# Fitting a helical minibinder to a Pseudomonas antitoxin domain

A surface that mixes exposed hydrocarbon with charged and hydrogen-bonding groups poses a double problem: a binder must cover the nonpolar parts while giving a partner to any polar group it takes out of water. The target here, an antitoxin Xre/MbcA/ParS-like toxin-binding domain-containing protein from Pseudomonas, presents such a surface to a 66-residue minibinder. The structures and binding effects below may be believable, but all are computed and none is measured.

Target sequence: MPSAKVPRLTGLKKLEGKPLELLLRGQDTGDDPMLILRCTSEGFELLDVVNMIATSELYQQGEMVKRITGKSVRTVRRLLKEGASVRLDTPQSVIAYQYAAALELAIEVFGRQAKAESWLEQRATYFYGYVPLDLVGHALGFRMVEEYLNQIKYGVYQ

Starting binder: MSRDEFYRNYYSYYNLRQFLQAILQSPRYNKKFTPEERAEVEERLRRVERILRELFGDGEDDDDDD

A model of the two together, with the target as the first chain:
């Protein structure tokens, strides 16, 4: 894995990398649900969540840090600047996983991150006019989005 | 605890319950569980359900009065 700079939240350039891969520190889930459950039970480090968010202009603009952690961008910046080790609890980590997994899968399916992000932020007829990103914050909505994207990925047309 | 923090905490555990249920119900993941792994996920689900009842009043538990 090529090394990446540890970004600061403010002034952060878009980080290159796969959002779920960065969140998991390169651990390969291999569609293994027990590994996902173990990682979320241990909890993600705040820095890894910030790095995942940094891969996406959409997630940075959408106040994703607050959606996941309940903390403002200013608070998160201060904690990271102070070198604080902050670990999310399991419920927060599941939400972080949902967003990271949805983004990475969408990028894989649509081939380009800009297309994936555009799709995530637009109302979708398939989802009854909901915006996919708004669904991803909910476990059942995430399941719907994941299933749709997997149908495209594996060529299931019906 | 503020009202907003209370509802955010409630929602996060509600979401965790839904996540665990979806994993148990998904054909893609469910067939990969050993019996031991399935039991572990089901125990995690029971713990979350207890938290929802006891700390947030979701369900039949009521701790208004001792």
């Amino acid at each position: 894995m090529p090394s990446a700079k540890v970004p600061r939240l403010t002034g952060l350039k878009k980080l290159e990398g796969k959002p779920l891969e960065l969140l998991l520190r390169g651990q390969d889930t291999g569609d293994d649900p027990m590994l996902i459950l173990r990682c979320t039970s241990e909890g993600f480090e705040l820095l890894d969540v910030v790095n995942m968010i940094a891969t996406s202009e959409l997630y940075q603009q959408g106040e994703m840090v607050k959606r996941i952690t309940g903390k403002s961008v200013r608070t998160v910046r201060r904690l990271l600047k102070e070198g604080a080790s902050v670990r999310l609890d399991t419920p927060q980590s599941v939400i972080a996983y949902q967003y990271a997994a949805a983004l990475e899968l969408a990028i894989e399916v649509f081939g380009r991150q800009a297309k994936a992000e555009s799709w995530l932020e637009q109302r979708a007829t398939y989802f009854y006019g909901y915006v996919p990103l708004d669904l991803v914050g909910h476990a059942l909505g995430f399941r719907m989005v994941e299933e749709y994207l997997n149908q495209i990925k594996y060529g299931v047309y019906q | 605890m503020s009202r907003d923090e209370f509802y955010r905490n409630y929602y996060s555990y509600y979401n965790l319950r839904q996540f665990l249920q979806a994993i148990l119900q998904s054909p893609r993941y469910n067939k990969k569980f050993t019996p031991e792994e399935r039991a572990e996920v089901e125990e995690r689900l029971r713990r979350v359900e207890r938290i929802l009842r006891e700390l947030f009043g979701d369900g039949e538990d009521d701790d208004d009065d001792d």

Initially, the binder's first helix sets Leu16, Phe19 and Ile23 against a largely nonpolar stretch that includes target Leu37, Pro91 and Val94. Its second helix, the following loop and its third helix gather around target Pro33 and Met34. Each variant is made from, and compared with, the best design so far, called the parent sequence.

## 1. Y29K

Y29K is predicted to impair binding severely. In the binder's second helix, Tyr29 rests against target Asp31 and Pro33. Lysine replaces that broad ring with a flexible, positively charged chain, and the variant has no reliable bound structure. Either the lost packing or the new charge could be responsible.

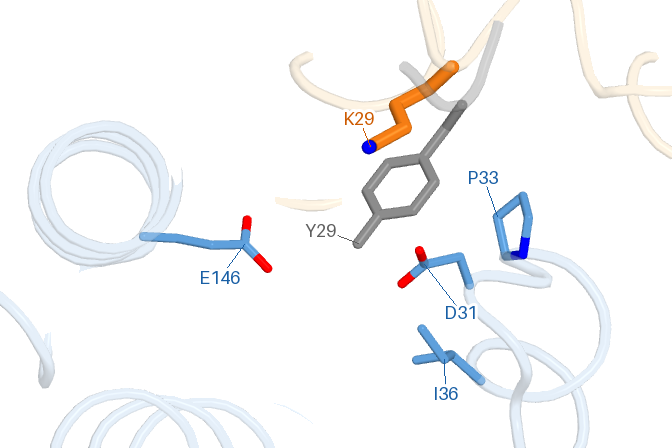
Y29K laid onto the parent pose near target Asp31, Pro33 and Glu146, with the old side chain gray, the new one orange and target residues blue. Each close-up shows one of several predicted models, with close polar atoms joined by dashes; a bond that most other predictions lack is treated as absent in the text.

## 2. F19Y/I23Y

With F19Y/I23Y, computed binding goes down sharply. On the binder's first helix, Phe19 lies among target Ile36, Val94, Tyr97 and Gln98, while Ile23 meets target Leu37. No dependable complex emerges, suggesting that this mostly nonpolar surface cannot accommodate the added hydroxyls, the extra bulk, or both.

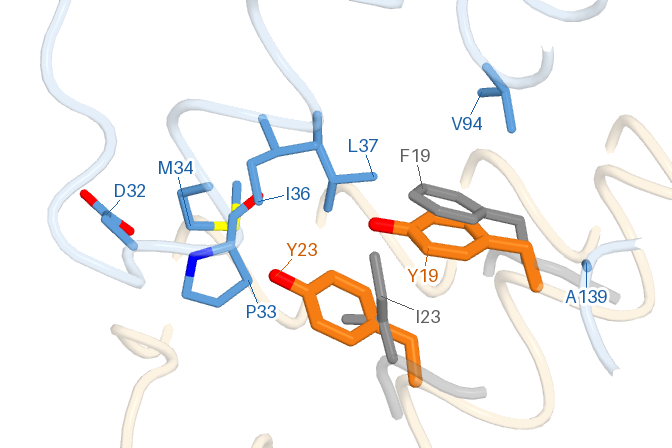
F19Y/I23Y laid onto the parent pose, with target Pro33, Ile36, Leu37 and Val94.

## 3. R8L/Y29I

R8L/Y29I gives a predicted loss. In the first helix, binder Arg8 only grazes target Gly70, and leucine remains similarly marginal. Binder Ile29 keeps the contact with target Pro33 but gives up Asp31. Although binder Tyr11 reaches target Ile95, binder Arg28 loses its salt bridge to target Glu146, and binder Glu40 leaves target Met34. These losses probably outweigh the new packing.

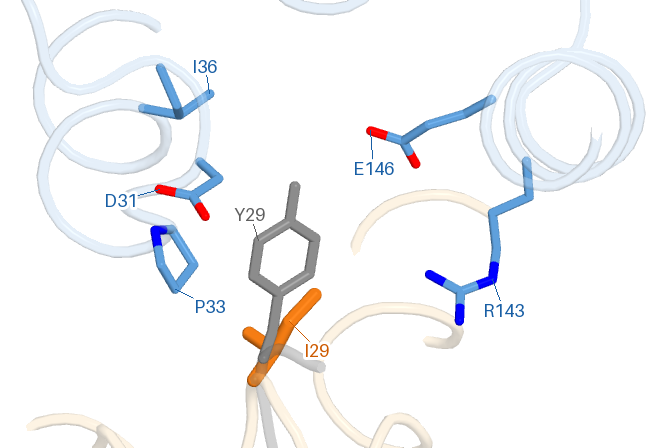
Y29I beside target Asp31, Pro33, Arg143 and Glu146.

## 4. Q18E/F33E

A large predicted loss follows Q18E/F33E. Binder Gln18, in the first helix, merely brushes target Ala139 and Leu140, whereas Phe33 in the binder's loop covers target Pro33 and Met34. The variant cannot be placed with confidence. A carboxylate would be a poor cover for that nonpolar pair, though the two mutations are not tested apart.

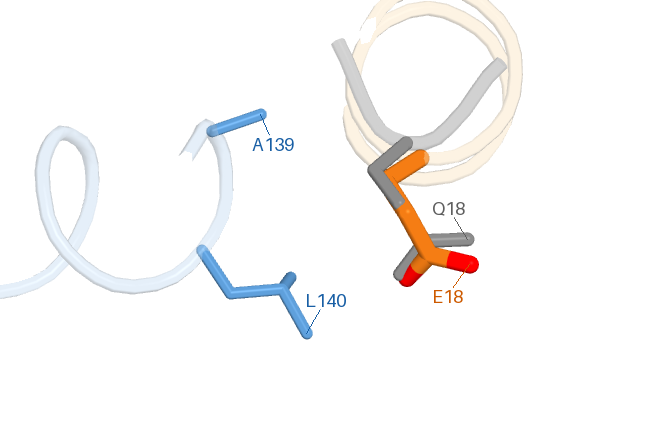
Q18E laid onto the parent pose beside target Ala139 and Leu140.

## 5. S12D/E40Q

S12D/E40Q is predicted to impair binding greatly. Ser12 in the binder's first helix touches target Pro91, and Glu40 in its third touches target Met34. Pressing a charged aspartate against proline may carry a desolvation cost, but with two mutations and no trustworthy structure, the cause stays open.

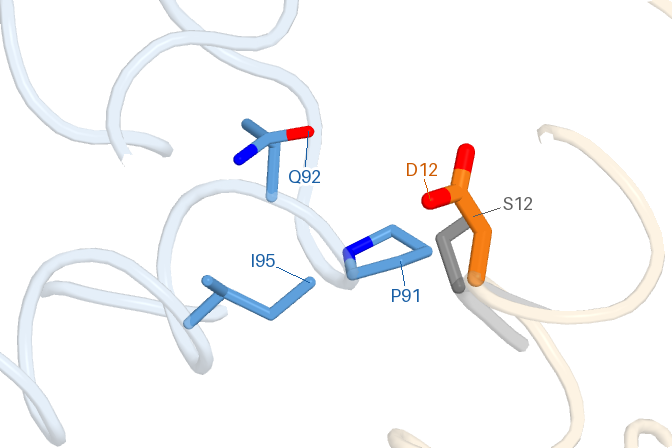
S12D with target Pro91, Gln92 and Ile95.

## 6. L16K

L16K sends computed binding steeply down. Leu16, on the binder's first helix, nestles against target Thr90, Pro91 and Val94. With lysine there, no convincing arrangement is found, probably because its charge would have to shed water with no acidic partner among those residues.

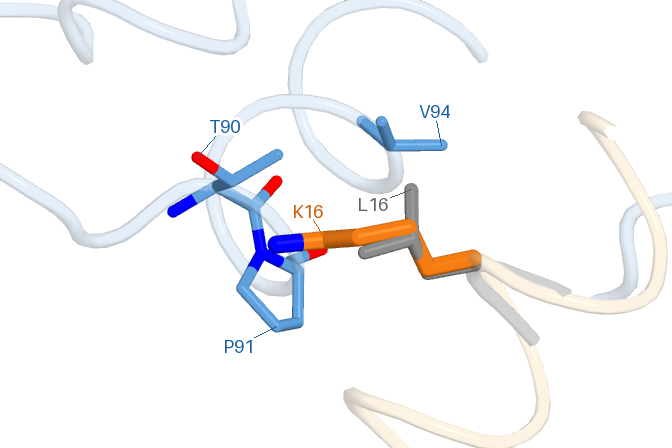
L16K laid onto the parent pose against target Thr90, Pro91 and Val94.

## 7. Q25N/Y29D

Q25N/Y29D is predicted to improve binding. Binder Asp29 no longer touches target Asp31 as tyrosine does, but it stays against target Pro33 and forms a salt bridge with target Arg143. Shortening binder Gln25, in the first helix, removes a faint contact with that arginine, while binder Lys32 gains packing against target Pro33.

Charge complementarity is a reasonable explanation, since it also fits the large loss with lysine at position 29 and the lesser one in the isoleucine variant. Y29D is not tested alone, however. Both mutations enter the parent sequence.

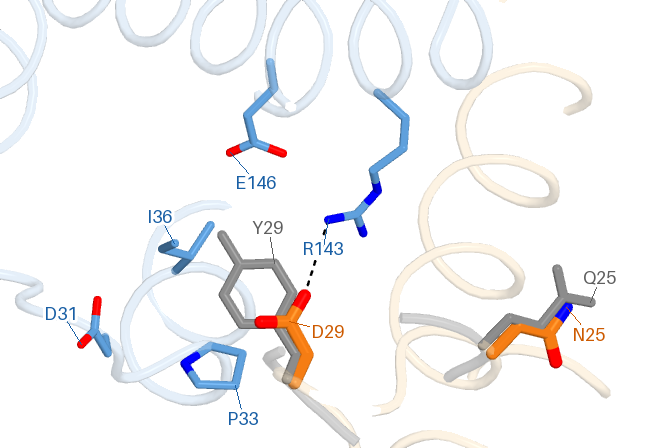
Q25N/Y29D with target Asp31, Pro33, Arg143 and Glu146.

## 8. N9A

N9A brings a large predicted loss. Asn9, in the binder's first helix, has no persistent contact with the target, yet the alanine variant lacks a reliable binding mode. The contacts do not explain this result.

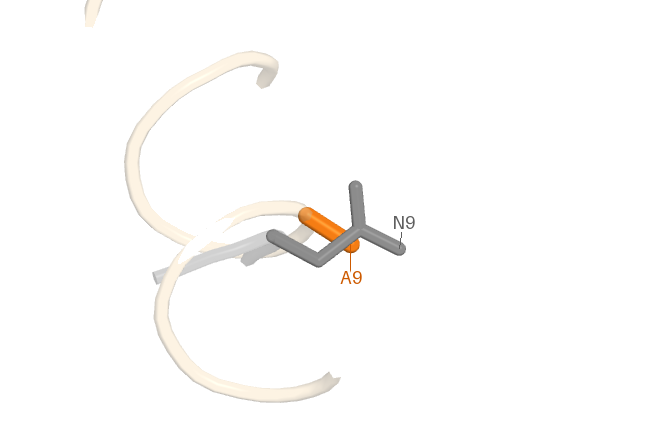
N9A laid onto the parent pose, with no target residue near enough to draw.

## 9. Y11K/L20G

Computed binding goes far down with Y11K/L20G. Binder Tyr11 lies against target His138 and hydrogen-bonds to it, while binder Leu20 skims target Leu37. The variant's placement is uncertain. Lysine removes the aromatic ring, and glycine may loosen the first helix, which carries both positions; either could contribute.

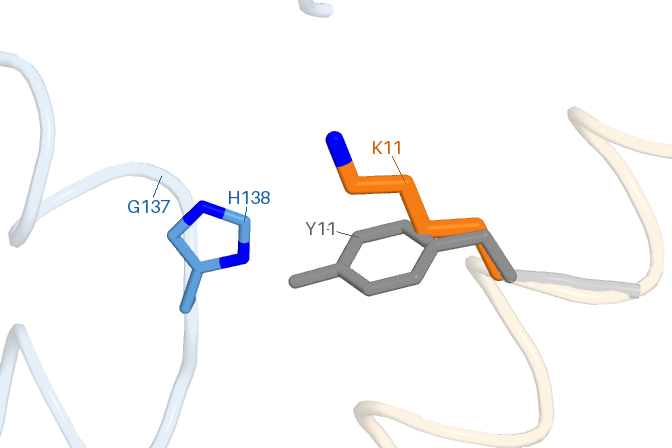
Y11K laid onto the parent pose near target Gly137 and His138.

## 10. F33L/E37L

F33L/E37L is predicted to impair binding strongly. At binder position 37, in the third helix, leucine preserves glutamate's contact with target Met34. In the loop, however, binder Leu33 fails to hold target Pro33 and Met34 as phenylalanine does, and binder Phe19 also parts from target Leu37. Reduced nonpolar coverage is a plausible cause, although removing the negative charge may matter too.

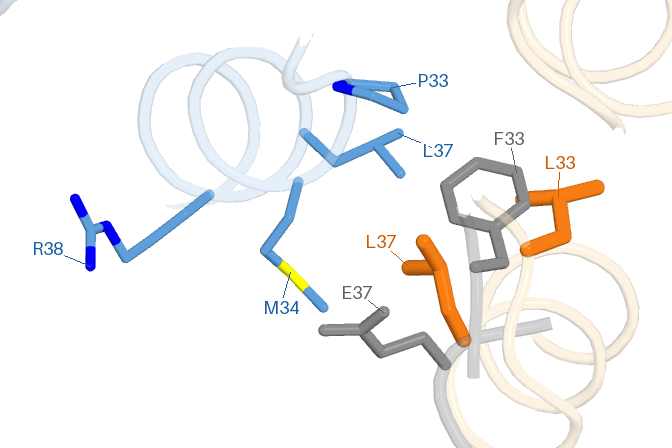
F33L/E37L with target Pro33, Met34, Leu37 and Arg38.

## 11. N15Y/R44Q

For N15Y/R44Q, the predicted loss is large. Asn15 in the binder's first helix hydrogen-bonds to target Gln98 and the backbone of target Ala139. Arg44 in its third helix lies along target Leu37 and bonds to its backbone. The variant yields no dependable complex. Tyrosine may be too large for the first arrangement, or glutamine too short for the second.

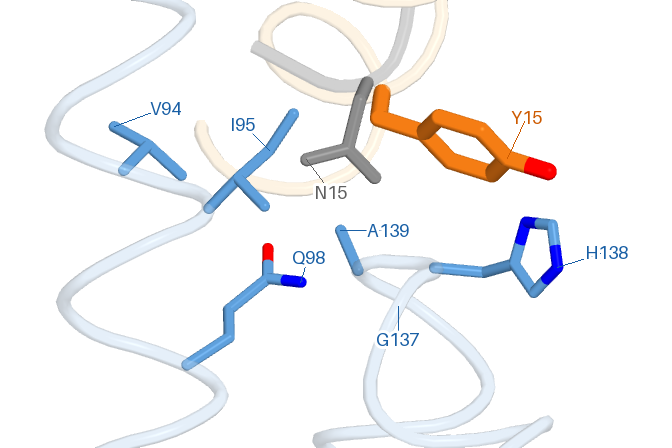
N15Y laid onto the parent pose among target Val94, Gln98, His138 and Ala139.

## 12. I23T/F33Y

With I23T/F33Y, computed binding drops heavily. Both mutations bring a hydroxyl to a nonpolar contact: binder Ile23 meets target Leu37, and binder Phe33 covers target Pro33 and Met34. No secure pose remains, which is consistent with a cost for burying polar groups but does not show which mutation is at fault.

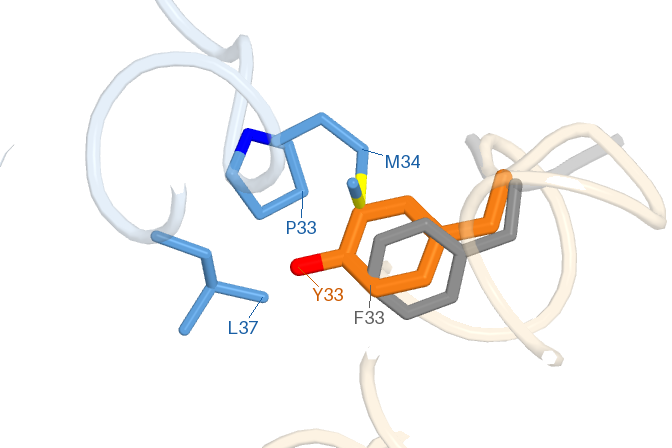
F33Y laid onto the parent pose beside target Pro33, Met34 and Leu37.

## 13. A22I

A22I yields a predicted gain. Ala22, on the binder's first helix, reaches only target Arg143. Isoleucine keeps that contact and extends to target Ala139 and Leu140, while binder Tyr11 picks up target Ile95. The larger hydrocarbon side chain probably buries surface that a methyl group leaves exposed. This mutation stands alone, so the gain can be assigned to it, and it joins the parent sequence.

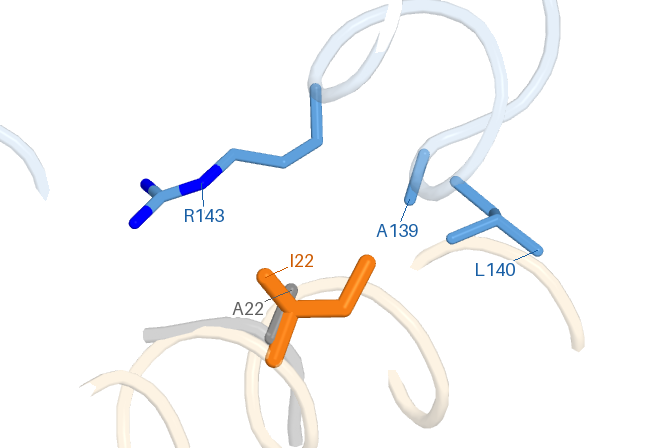
A22I against target Ala139, Leu140 and Arg143.

## 14. E37K

E37K is predicted to impair binding severely. Binder Glu37 lies against target Met34, whereas lysine makes only a glancing contact with target Lys81 in a shifted pose. The disturbance reaches the first helix: binder Tyr11 loses target Ile95 and its hydrogen bond to target Gly137, and binder Ser12 leaves target Pro91. Repulsion from target Arg38, a helical turn from Met34, is a possible cause.

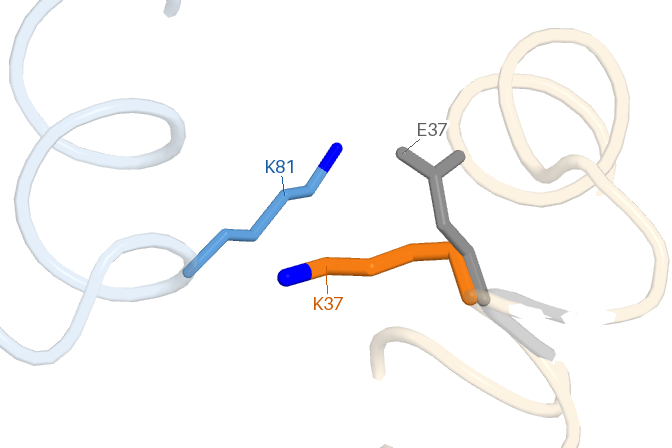
E37K near target Lys81, with the old binder laid onto the new pose.

## 15. Y11F

Y11F leaves computed binding essentially unchanged. Binder Tyr11 touches target Ile95 and His138, and hydrogen-bonds to His138 and the target's Gly137 backbone. Phenylalanine keeps no lasting contact, though binder Asn15 now meets target His138. The tyrosine's bonds may be worth little more than the bonds to water they replace. The parent sequence retains Tyr11.

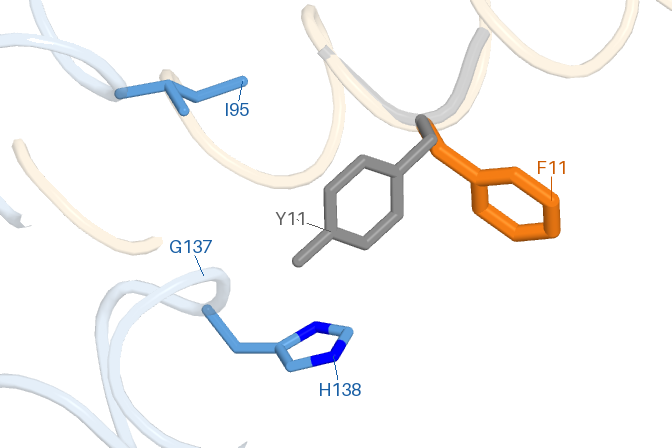
Y11F with target Ile95, Gly137 and His138.

## 16. R8Y/E37D

Computed binding goes up with R8Y/E37D. Where binder Arg8 meets only target Gly70, tyrosine spreads across target Ile68, Thr69, Gly70, Gln92 and Ile95 and hydrogen-bonds to the Ile68 backbone. Binder Asp37 keeps target Met34 and adds a salt bridge to target Arg38.

Elsewhere, binder Ile23 gains target Pro33, while binder Ser12 leaves target Pro91, and binder Tyr11 and Lys32 lose hydrogen bonds to target His138 and Asp31, respectively. The ring's broad fit and the new ion pair appear to outweigh those losses, in unknown shares. Both mutations are carried forward.

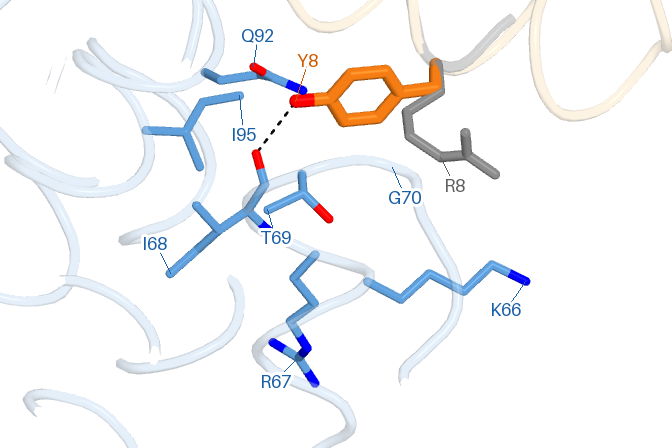
R8Y among target Ile68, Thr69, Gly70, Gln92 and Ile95.

## 17. D29E/F33M

D29E/F33M is predicted to be roughly neutral. Binder Glu29 preserves the salt bridge to target Arg143 and touches target Pro33, but it also approaches the like charge of target Glu146. Binder Met33 covers target Pro33 and Met34 more lightly than phenylalanine, and binder Glu40 loses a salt bridge to target Arg38. The contacts alone might suggest a loss, so they explain this tolerance only in part. Neither mutation is kept.

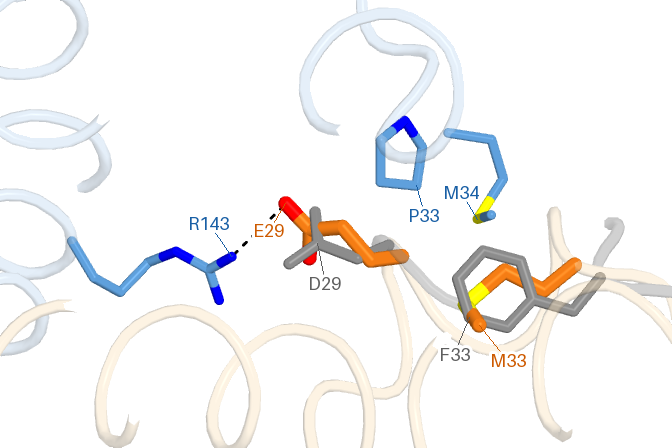
D29E/F33M with target Pro33, Met34 and Arg143.

## 18. N15D

N15D produces a predicted loss. Binder Asp15 keeps the hydrogen bond to the backbone of target Ala139 and touches target His138, but the bond to target Gln98 disappears. Binder Tyr8 also leaves target Ile95, while binder Arg44 gains packing against target Leu37. Because the two side chains are nearly the same shape, the site probably prefers asparagine's neutrality or its ability to donate a hydrogen bond. Asn15 stays.

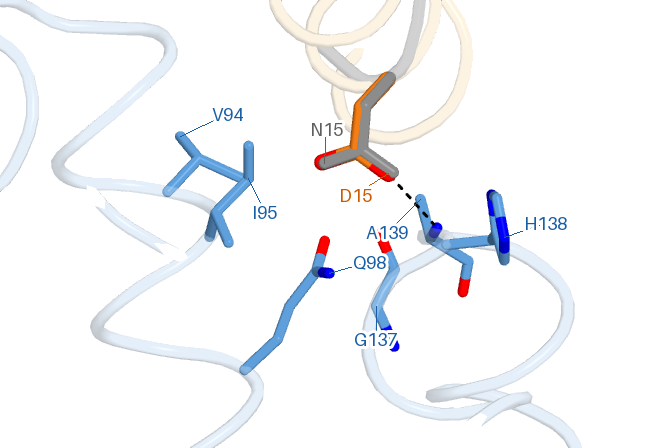
N15D among target Ile95, Gln98, His138 and Ala139.

## The resulting design

The best design overall is variant 16, which carries R8Y/A22I/Q25N/Y29D/E37D. Its interface is modelled with confidence, and it represents a large predicted gain over the start.

Final binder: MSRDEFYYNYYSYYNLRQFLQIILNSPRDNKKFTPEDRAEVEERLRRVERILRELFGDGEDDDDDD

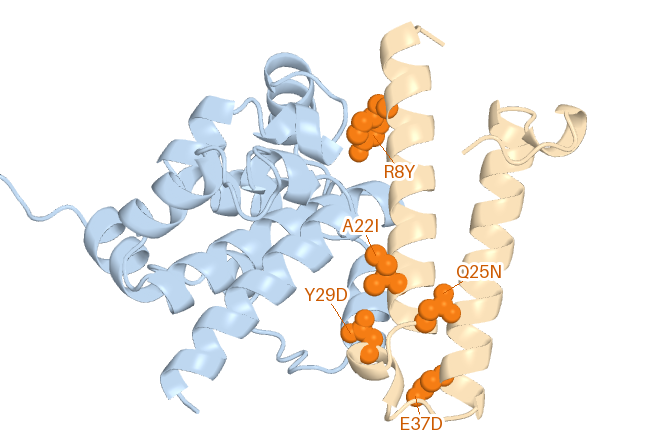
The whole final complex, with the target pale blue, the binder pale orange and the side chains that differ from the start as orange spheres.

## What this target wants from a binder

The predictions favor a first helix with a nonpolar face: binder Leu16 against target Thr90 and Pro91, binder Phe19 and Ile23 around target Leu37, and binder Ile22 reaching target Ala139 and Leu140. They prefer a neutral amide at binder position 15, bonded to target Gln98 and Ala139. The best design also sets binder Tyr8 against target Ile68 to Gly70, whereas the hydroxyl of binder Tyr11 appears dispensable.

Beyond that helix, they favor phenylalanine at binder position 33 over target Pro33 and Met34, with methionine tolerated in one pairing. Acidic side chains at binder positions 29 and 37 complement target Arg143 and Arg38, although these gains, like that with Tyr8, come from paired mutations.

The clearest things to avoid, on these predictions, are lysine at binder positions 16, 29 and 37, aspartate at 15 and, for reasons the contacts do not reveal, alanine at 9. Paired mutations also argue, less directly, against adding hydroxyls or charge at binder positions 19, 23 and 33.